# Designing an antibody Fv against a HicB-like antitoxin

The target is a HicB-like antitoxin domain-containing protein from bacterial candidate phyla.

Target sequence: MKKTIKELQFKVIIEQDEDGWYVASVPELEGCYTQGKTVEQVRERIKEVIRLVLETDKTAIKAKLQHPISTPNFLGIEDISIQYA

Starting Fv, with heavy (HC) and light (LC) chains each numbered sequentially: VH: QVQLVESGGGVVRPGRSLRLSCAASGFALRRYRMNWVRQAPGKGLEWVAYIFQYGDAQYYRDSVKGRFTISRDDSKNTLYLQMNSLRTEDTAVYYCARVNGFVYGGIHIVFGMDVWGLGTTVTVSS VL: DIVMTQSPLSLSVTPGEPASISCRSSQSLLNSKGLNKLDWYLQKPGHSPQLLIYLASNRFSGVPDRFSGSGSGTEYTLKISRVEAEDVGVYYCMQSVRKPFTFGQGTKLEIK

Predicted complex (target, then binder):
């Protein structure tokens, strides 16, 4: 039996905390986050966590299947510095 | 549906050991950081231990450090608290609790314990 | 350790009247991201604690809108606009800005 494979895109935010842990989180999925010692590790772990959320949250998977490709395209988030006196 | 159930409590003499289990159902434990919190008879709540997803880090209150070990087996959907060298002041109801997190303003935030277990009673007396 | 001090420790309220519970911390509960790491819990008689308010002012899912939280830094308040019989129990504030995480002593709310 042949199943249709859907590509589902999620925006993932990766940051490094004060202790050096890389933290990945998914804004559109409630409570979807994890950490790792390297960017590569946290990228793999967050994929696992995403799948677990989709397997257990029928509302989340239903909503995502309606809009499987994340839009608009992400271009960046920056730290902008100003001086103030 | 979403539930945490502790077990392994009992009555023991000082210096003995107990291992508490916390079985999760209705959700994947692997997604969440977890706490153990205790409540001595007639007293308030006291944080005991905290563990990251994948067991990356563990933290303890000072009075249990070196005696208690928090651990998890995500394949069995179960959290553990190994309690060695028990003392009378460890007498309490022990709860496991699920820590939630979310993204706010592009930043990951870890907050409150949104699911608590039913509790298991540990009594340490001579 | 951050000491959390609740007042009053006991509160007797006529149904339908408001209630207010204060929580004061020995150090600021603002984290490096500007969030107040203060949660409120209710432990009803014979039950496990349940989350009411997270990050000082956010009502947890399923919590009635008569509950509200406010405050910043070292001073926080939980308000119940109209107390109902089901609100009886012990209310705890907890900080999670610095380990060890610490709770207030609890405030017992009773119905007159």
């Amino acid at each position: 039996m042949k199943k249709t494979i859907k590509e589902l895109q999620f925006k993932v935010i990766i940051e490094q905390d004060e202790d050096g842990w890389y933290v990945a989180s998914v804004p559109e999925l409630e409570g979807c986050y994890t950490q790792g010692k390297t960017v590569e590790q946290v990228r793999e772990r967050i994929k696992e966590v995403i799948r677990l959320v989709l397997e257990t949250d029928k509302t989340a998977i239903k909503a995502k299947l309606q809009h499987p490709i994340s839009t608009p395209n992400f271009l960046g988030i920056e730290d902008i510095s100003i001086q103030y006196a | 549906q979403v539930q945490l159930v502790e077990s392994g409590g009992g009555v023991v003499r000082p210096g003995r050991s107990l291992r508490l289990s916390c079985a999760a159902s209705g959700f994947a434990l692997r997604r969440y950081r977890m706490n153990w919190v205790r409540q001595a008879p007639g007293k308030g709540l006291e944080w005991v231990a905290y563990i990251f997803q994948y067991g990356d880090a563990q933290y303890y209150r000072d009075s249990v450090k070196g005696r208690f070990t928090i651990s998890r087996d995500d394949s069995k959907n179960t959290l553990y608290l190994q309690m060695n060298s028990l003392r009378t002041e460890d007498t309490a109801v022990y709860y496991c609790a699920r820590v939630n997190g979310f993204v706010y303003g592009g930043i990951h935030i870890v907050f409150g314990m949104d699911v608590w277990g039913l509790g298991t009673t540990v009594t340490v007396s001579s | 350790d951050i000491v959390m001090t609740q007042s009053p420790l006991s509160l007797s309220v006529t149904p339908g009247e408001p209630a207010s519970i204060s929580c004061r911390s020995s150090q600021s509960l603002l984290n490096s991201k500007g969030l107040n790491k203060l949660d409120w819990y209710l432990q009803k008689p014979g039950h496990s604690p349940q989350l009411l308010i997270y990050l000082a002012s956010n009502r947890f899912s399923g919590v009635p809108d008569r509950f509200s939280g406010s405050g910043s830094g070292t001073e926080y308040t939980l308000k119940i606009s109209r107390v109902e019989a089901e609100d009886v129990g012990v209310y705890y504030c907890m900080q999670s800005v610095r380990k060890p995480f610490t709770f207030g002593q609890g405030t017992k709310l009773e119905i007159k």

Every structure and effect described here is predicted, and none comes from a measurement.

## The heavy-chain loops and their surroundings

Problem 1. How does HC Arg30Asn + HC Tyr54Asn, in CDR-H1 and CDR-H2, compare with the starting design?

Solution. It ranks far lower, so the start remains the parent. HC Arg30 lies against target Leu52 and forms a salt bridge with target Glu48, while HC Tyr54 rests on target Arg45 and hydrogen-bonds to the same glutamate. The mutant has no reliable bound pose, perhaps because two short asparagines cannot cover this helix.

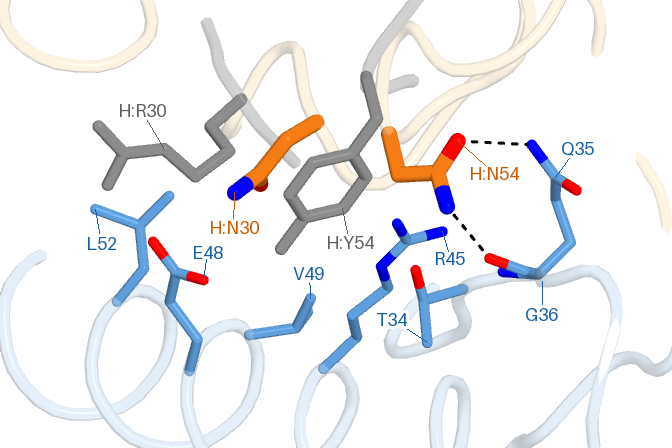
HC Arg30Asn + HC Tyr54Asn, with old side chains gray, new ones orange and target residues, including Arg45, Glu48 and Leu52, blue. Here and below, any dashes link polar atoms that lie close in one sampled model; the text follows the consensus of the predictions, so the two can differ.

Problem 2. What does HC Gly112Tyr do in CDR-H3?

Solution. It is predicted to be helpful and is carried forward. Neither residue touches the target steadily, although HC Tyr59 gains a hydrogen bond to target Asp19. The benefit may be indirect, since replacing glycine restricts a loop's flexibility.

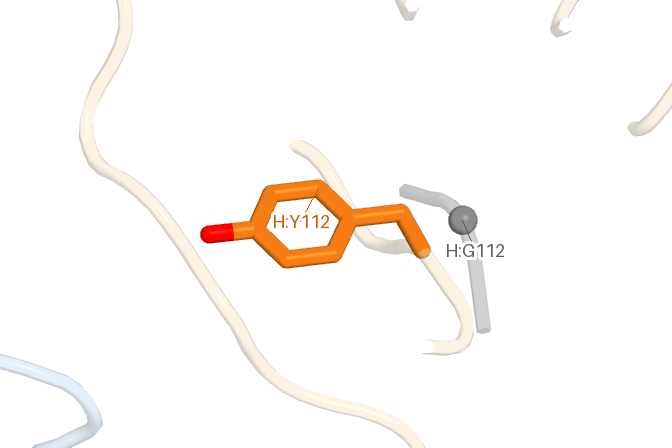
HC Gly112Tyr, with the old binder laid onto the new pose and no target residue close enough to draw.

Problem 3. How does HC Gly101Ala + HC Ile107Thr fare in the same loop?

Solution. The modelled interface improves, making this the parent. HC Ala101 packs against target Tyr33, which glycine only grazed. HC position 107 stays marginal near target Ile13 and Glu15, and HC Ile109 leaves target Tyr33. A methyl against an aromatic ring plausibly helps, but this round cannot separate the mutations.

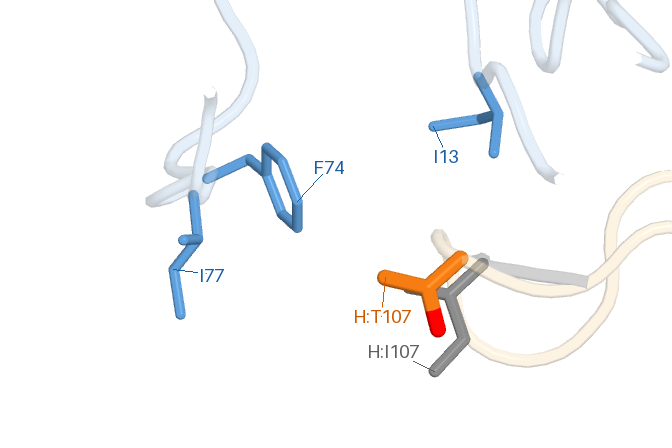
HC Ile107Thr beside target Ile13, Phe74 and Ile77.

Problem 4. What follows from HC Asn100Arg + LC Lys99Arg, in CDR-H3 and CDR-L3?

Solution. The pair is expected to reduce affinity and is dropped. HC Arg100 turns faint contact with target Glu30 and Gly31 into packing, adding a salt bridge to the glutamate. LC Arg99 keeps lysine's salt bridge to target Asp19. These contacts do not explain the decline.

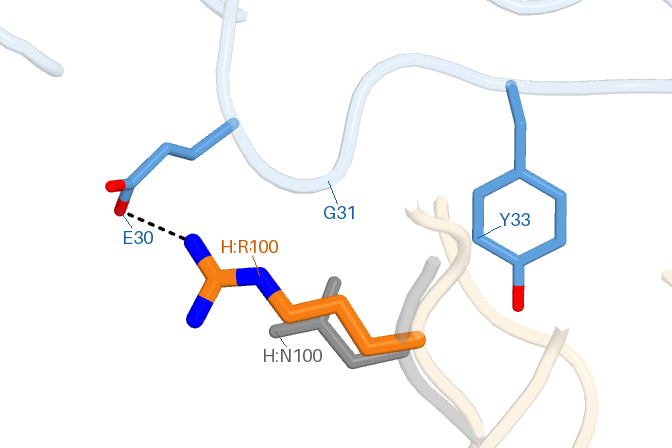
HC Asn100Arg near target Glu30, Gly31 and Tyr33.

Problem 5. Where does HC Phe102Val + HC Thr107Arg, both in CDR-H3, rank?

Solution. It ranks higher and becomes the parent. HC position 102 still lacks steady contact, and HC Arg107 only brushes target Ile13 and Glu15, as threonine did. HC Ile109 gains hydrophobic packing with target Ile13, so the loop may settle differently, though that contact also appeared in round 4.

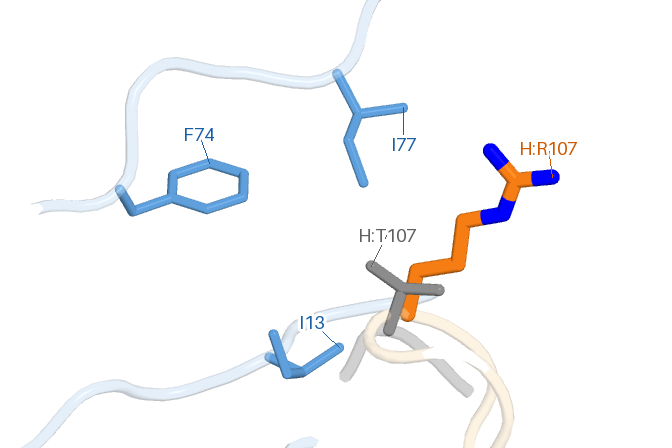
HC Thr107Arg beside target Ile13, Phe74 and Ile77.

## CDR-H1 and CDR-H2 near target Gln35 and Leu52

Problem 6. What is the effect of HC Arg30Trp + HC Phe52Ser?

Solution. The mutant is a far poorer predicted binder and is discarded. HC Trp30 extends arginine's contact with target Leu52 to target Glu48 and Val49. However, HC Ser52 gives up phenylalanine's packing against target Trp21 and Gln35, and HC Gln53 and HC Asp56 lose hydrogen bonds to that glutamine. Removing the ring may loosen the whole patch, though the tryptophan could share responsibility.

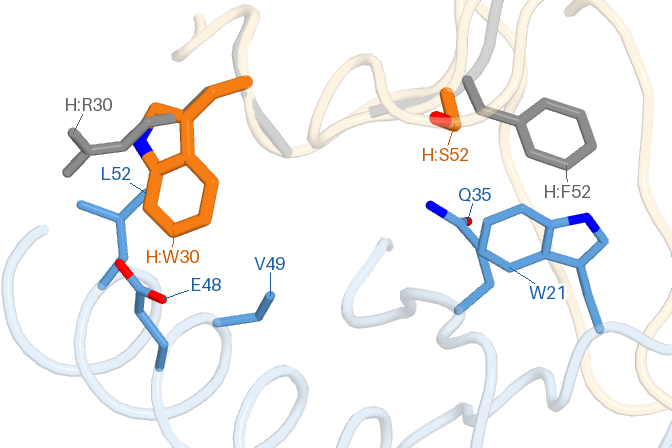
HC Arg30Trp + HC Phe52Ser with target Trp21, Gln35, Glu48, Val49 and Leu52.

Problem 7. How does HC Arg30Tyr + HC Arg33His compare with the parent?

Solution. It ranks lower and is set aside. HC Tyr30 still meets target Leu52, and HC His33 retains hydrogen bonds to target Tyr33 and Gln35. Nearby, HC Arg31 leaves target Leu52, while HC Gln53 trades target Tyr33 packing and its target Gln35 bond for contacts with target Thr34. The cost may lie in these disturbed neighbours.

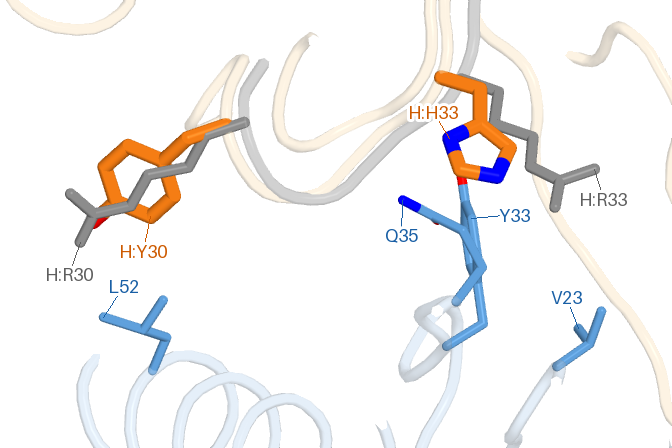
HC Arg30Tyr + HC Arg33His with target Val23, Tyr33, Gln35 and Leu52.

## Around the target's charged residues

Problem 8. What happens with HC His108Arg + LC Ser32Lys, in CDR-H3 and CDR-L1?

Solution. The pair is predicted to be harmless but brings no gain, so the parent stays. At target Glu15, arginine's salt bridge replaces histidine's hydrogen bond and packing, possibly an even trade. LC Lys32 loses serine's faint contact with target Glu18.

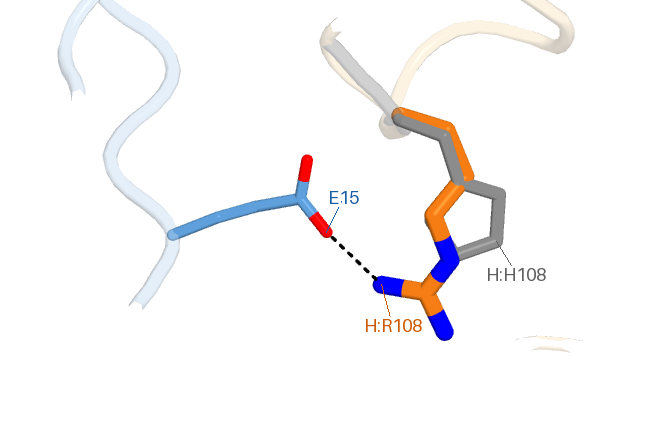
HC His108Arg beside target Glu15.

Problem 9. What does HC Asn100Tyr do alone?

Solution. It is predicted to be harmful and is not kept. Tyrosine packs against target Glu30 and Gly31, which asparagine only skimmed, and hydrogen-bonds to the glycine's backbone. As in round 4, added contact brings no benefit, suggesting that bulk here carries a hidden cost.

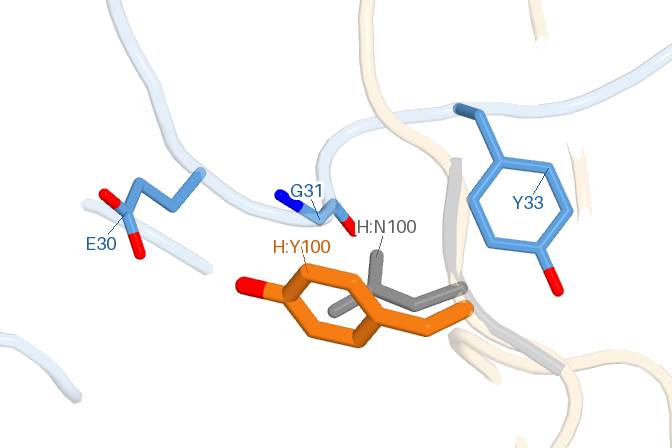
HC Asn100Tyr near target Glu30, Gly31 and Tyr33.

Problem 10. How does the charge reversal HC Arg30Glu fare?

Solution. It ranks about level with the parent, which is retained. Both side chains rest on target Leu52, and the original salt bridge to target Glu48 is already absent in this parent. Charge here therefore seems to matter little.

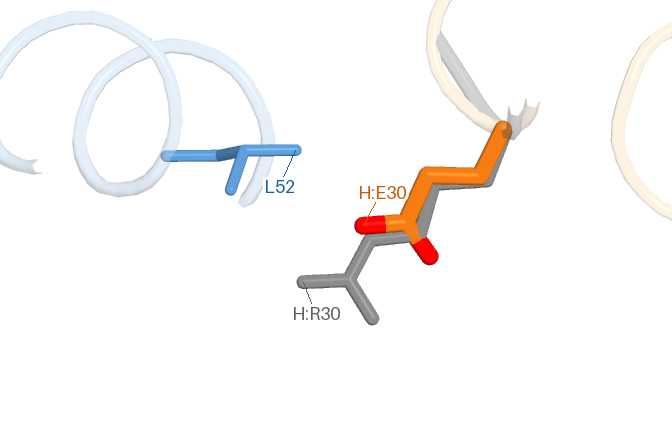
HC Arg30Glu against target Leu52.

Problem 11. What comes of removing a hydroxyl with HC Tyr54Phe?

Solution. Expected affinity hardly changes, and the parent stands. Either ring lies against target Arg45, so the hydroxyl appears dispensable. Elsewhere, HC Asn100 gains a hydrogen bond to target Glu30, while HC Gln53 loses target Tyr33 packing and its bond to target Gln35.

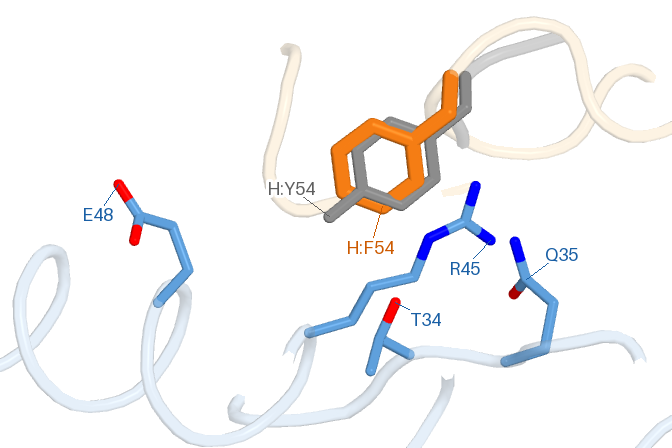
HC Tyr54Phe among target Thr34, Gln35, Arg45 and Glu48.

## The target's strands and adjoining loops

Problem 12. Where does HC Asp56Glu + HC Ala101Phe, in CDR-H2 and CDR-H3, rank?

Solution. It ranks lower and is dropped. HC Glu56 preserves aspartate's contacts with target Trp21, Gln35 and Arg45. HC Phe101 spreads beyond target Tyr33 onto target Ser25 through Pro27, Gly31 and Cys32, and HC Gln53 loses the same contacts as in round 11. Either enlarged side chain might strain the fit, but the contacts leave the cause unclear.

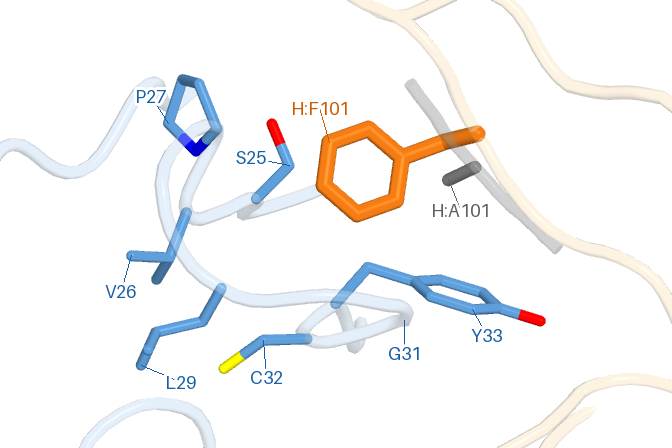
HC Ala101Phe among target residues including Ser25, Pro27, Gly31 and Tyr33.

Problem 13. What does HC Tyr32Thr + LC Lys33Thr do, in CDR-H1 and CDR-L1?

Solution. The modelled interface deteriorates, so neither is kept. HC Tyr32 packs against target Gly31 and Tyr33, whereas threonine scarcely reaches the latter. LC Thr33 loses lysine's salt bridge to target Glu15 and hydrogen bond to the target Gln16 backbone. Both replacements are probably too short.

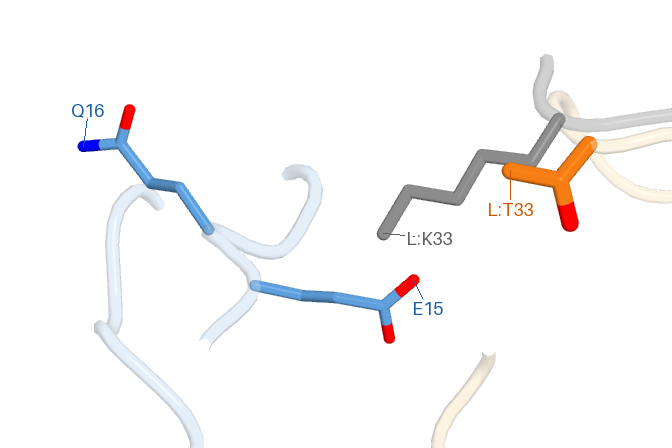
LC Lys33Thr beside target Glu15 and Gln16.

Problem 14. How does HC Arg31Asp + HC Val103His, in CDR-H1 and CDR-H3, compare?

Solution. It is expected to reduce affinity greatly and is discarded. HC Asp31 loses arginine's hydrogen bonds to the backbone of target Glu30 and Gly31, along with target Leu52 packing. HC His103 keeps target Pro27 but exchanges target Ile13 for Ser25 and Val26. Aspartate cannot donate to backbone carbonyls and may repel target Glu30, although its effect is not isolated.

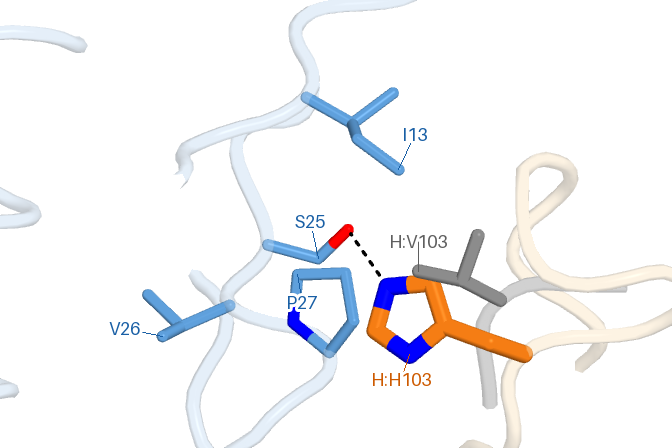
HC Val103His with target Ile13, Ser25, Val26 and Pro27.

Problem 15. What follows from HC Ile109Leu + LC Lys33Arg, in CDR-H3 and CDR-L1?

Solution. This is a poorer predicted binder, so the parent remains. HC Leu109 keeps its backbone bond to target Glu15 and reaches target Tyr33, but leaves target Ile13, Val23 and Ala24. Of lysine's contacts, LC Arg33 retains only the salt bridge. Shape seems to matter even when hydrophobicity and charge are conserved.

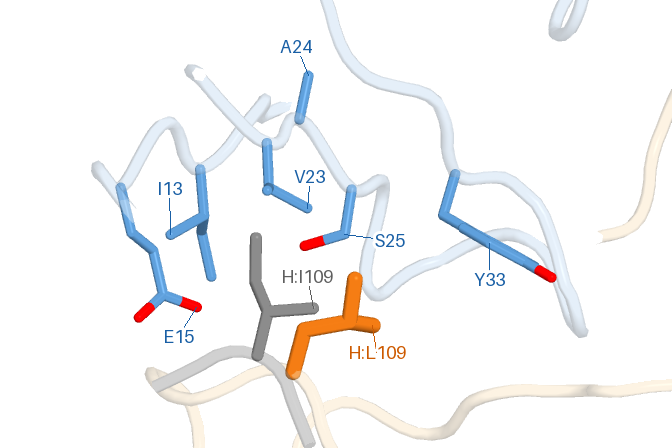
HC Ile109Leu with target Ile13, Glu15, Val23, Ala24, Ser25 and Tyr33.

Problem 16. What is the effect of HC Asn100Pro + HC His108Glu in CDR-H3?

Solution. The modelled interface deteriorates sharply, and the pair is dropped. The parent's HC Asn100 touches the target lightly and HC His108 bonds to target Glu15, but the mutant cannot be placed reliably. Proline may distort the loop, and glutamate may repel target Glu15.

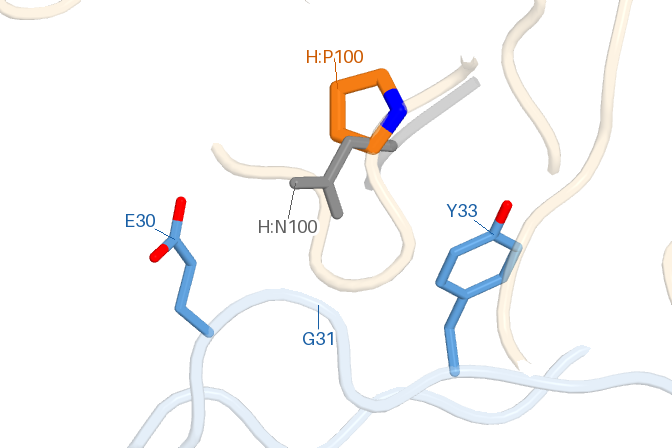
HC Asn100Pro, laid onto the parent's pose, near target Glu30, Gly31 and Tyr33.

## CDR-H1 and CDR-L3

Problem 17. How does HC Tyr32Phe fare?

Solution. It is predicted to be harmless, without displacing the parent. The ring still meets target Tyr33, although it leaves target Gly31 and HC Gln53 loses its bond to the target Tyr33 backbone. The ring may matter more than its hydroxyl.

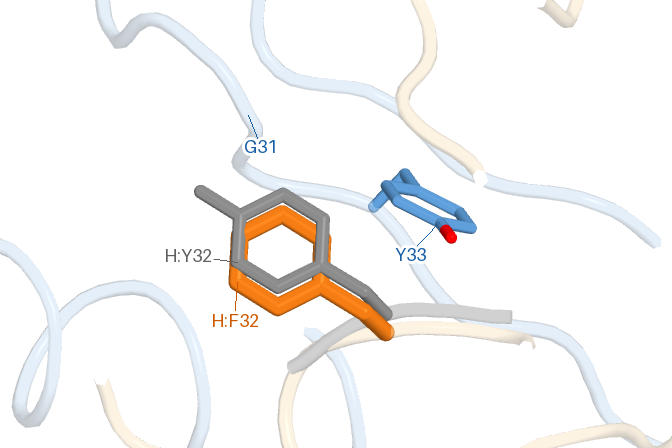
HC Tyr32Phe beside target Gly31 and Tyr33.

Problem 18. What does LC Val97Leu do in CDR-L3?

Solution. It ranks about the same and is not adopted. Neither residue makes lasting target contact, which probably explains the tolerance, though LC Lys33 loses its packing against target Glu15.

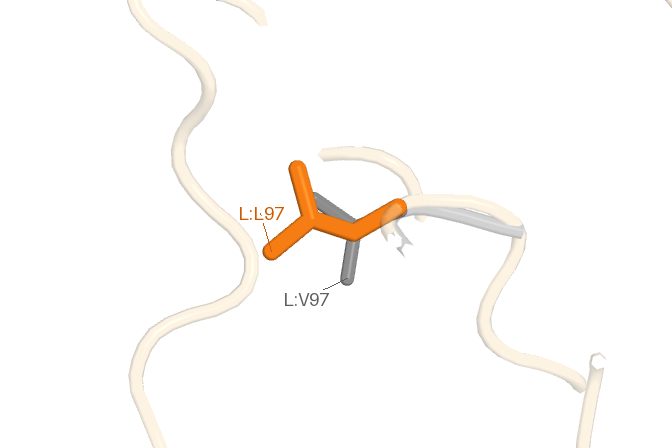
LC Val97Leu, with no target residue close enough to draw.

## The whole interface

The best design comes from round 5 and ranks far higher than the start. It carries HC Gly101Ala + HC Phe102Val + HC Ile107Arg + HC Gly112Tyr.

Final sequence: VH: QVQLVESGGGVVRPGRSLRLSCAASGFALRRYRMNWVRQAPGKGLEWVAYIFQYGDAQYYRDSVKGRFTISRDDSKNTLYLQMNSLRTEDTAVYYCARVNAVVYGGRHIVFYMDVWGLGTTVTVSS VL: DIVMTQSPLSLSVTPGEPASISCRSSQSLLNSKGLNKLDWYLQKPGHSPQLLIYLASNRFSGVPDRFSGSGSGTEYTLKISRVEAEDVGVYYCMQSVRKPFTFGQGTKLEIK

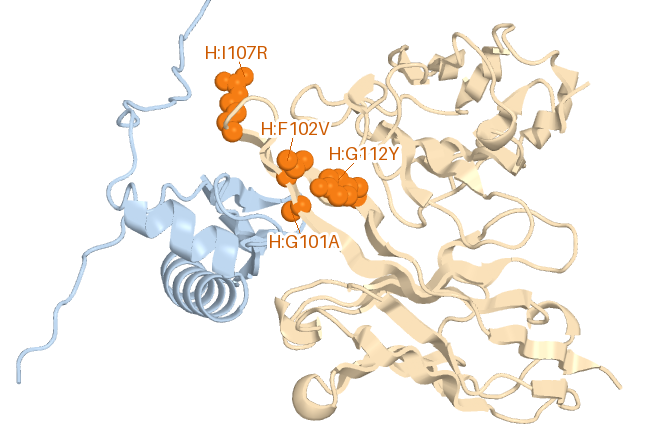
The final complex, with the target pale blue, the binder pale orange and side chains that differ from the start as orange spheres.

The predictions favor close hydrophobic cover of the target's strands: small HC Ala101 and an aromatic HC residue 32 on target Tyr33, branched HC Val103 and HC Ile109 on target Ile13, HC Phe111 on target Val23, and HC Phe52 on target Trp21. They also favor the retained CDR-H3 mutations with little direct contact, possibly for loop shape.

Around this core, they favor matched polar partners: HC Arg31 for the backbone of target Glu30 and Gly31, HC Arg33 and HC Gln53 for target Tyr33 and Gln35, and acidic HC Asp56 for target Arg45. Target Glu15 pairs with LC Lys33 and a hydrogen-bond donor at HC position 108, and target Asp19 with HC Tyr59 and LC Lys99.

The predictions argue against bulk at HC position 100. On the less certain evidence of paired mutations, they also disfavor acids at HC positions 31 and 108, a large ring at HC position 101, and shortening HC Tyr32, HC Phe52, HC Tyr54 or LC Lys33.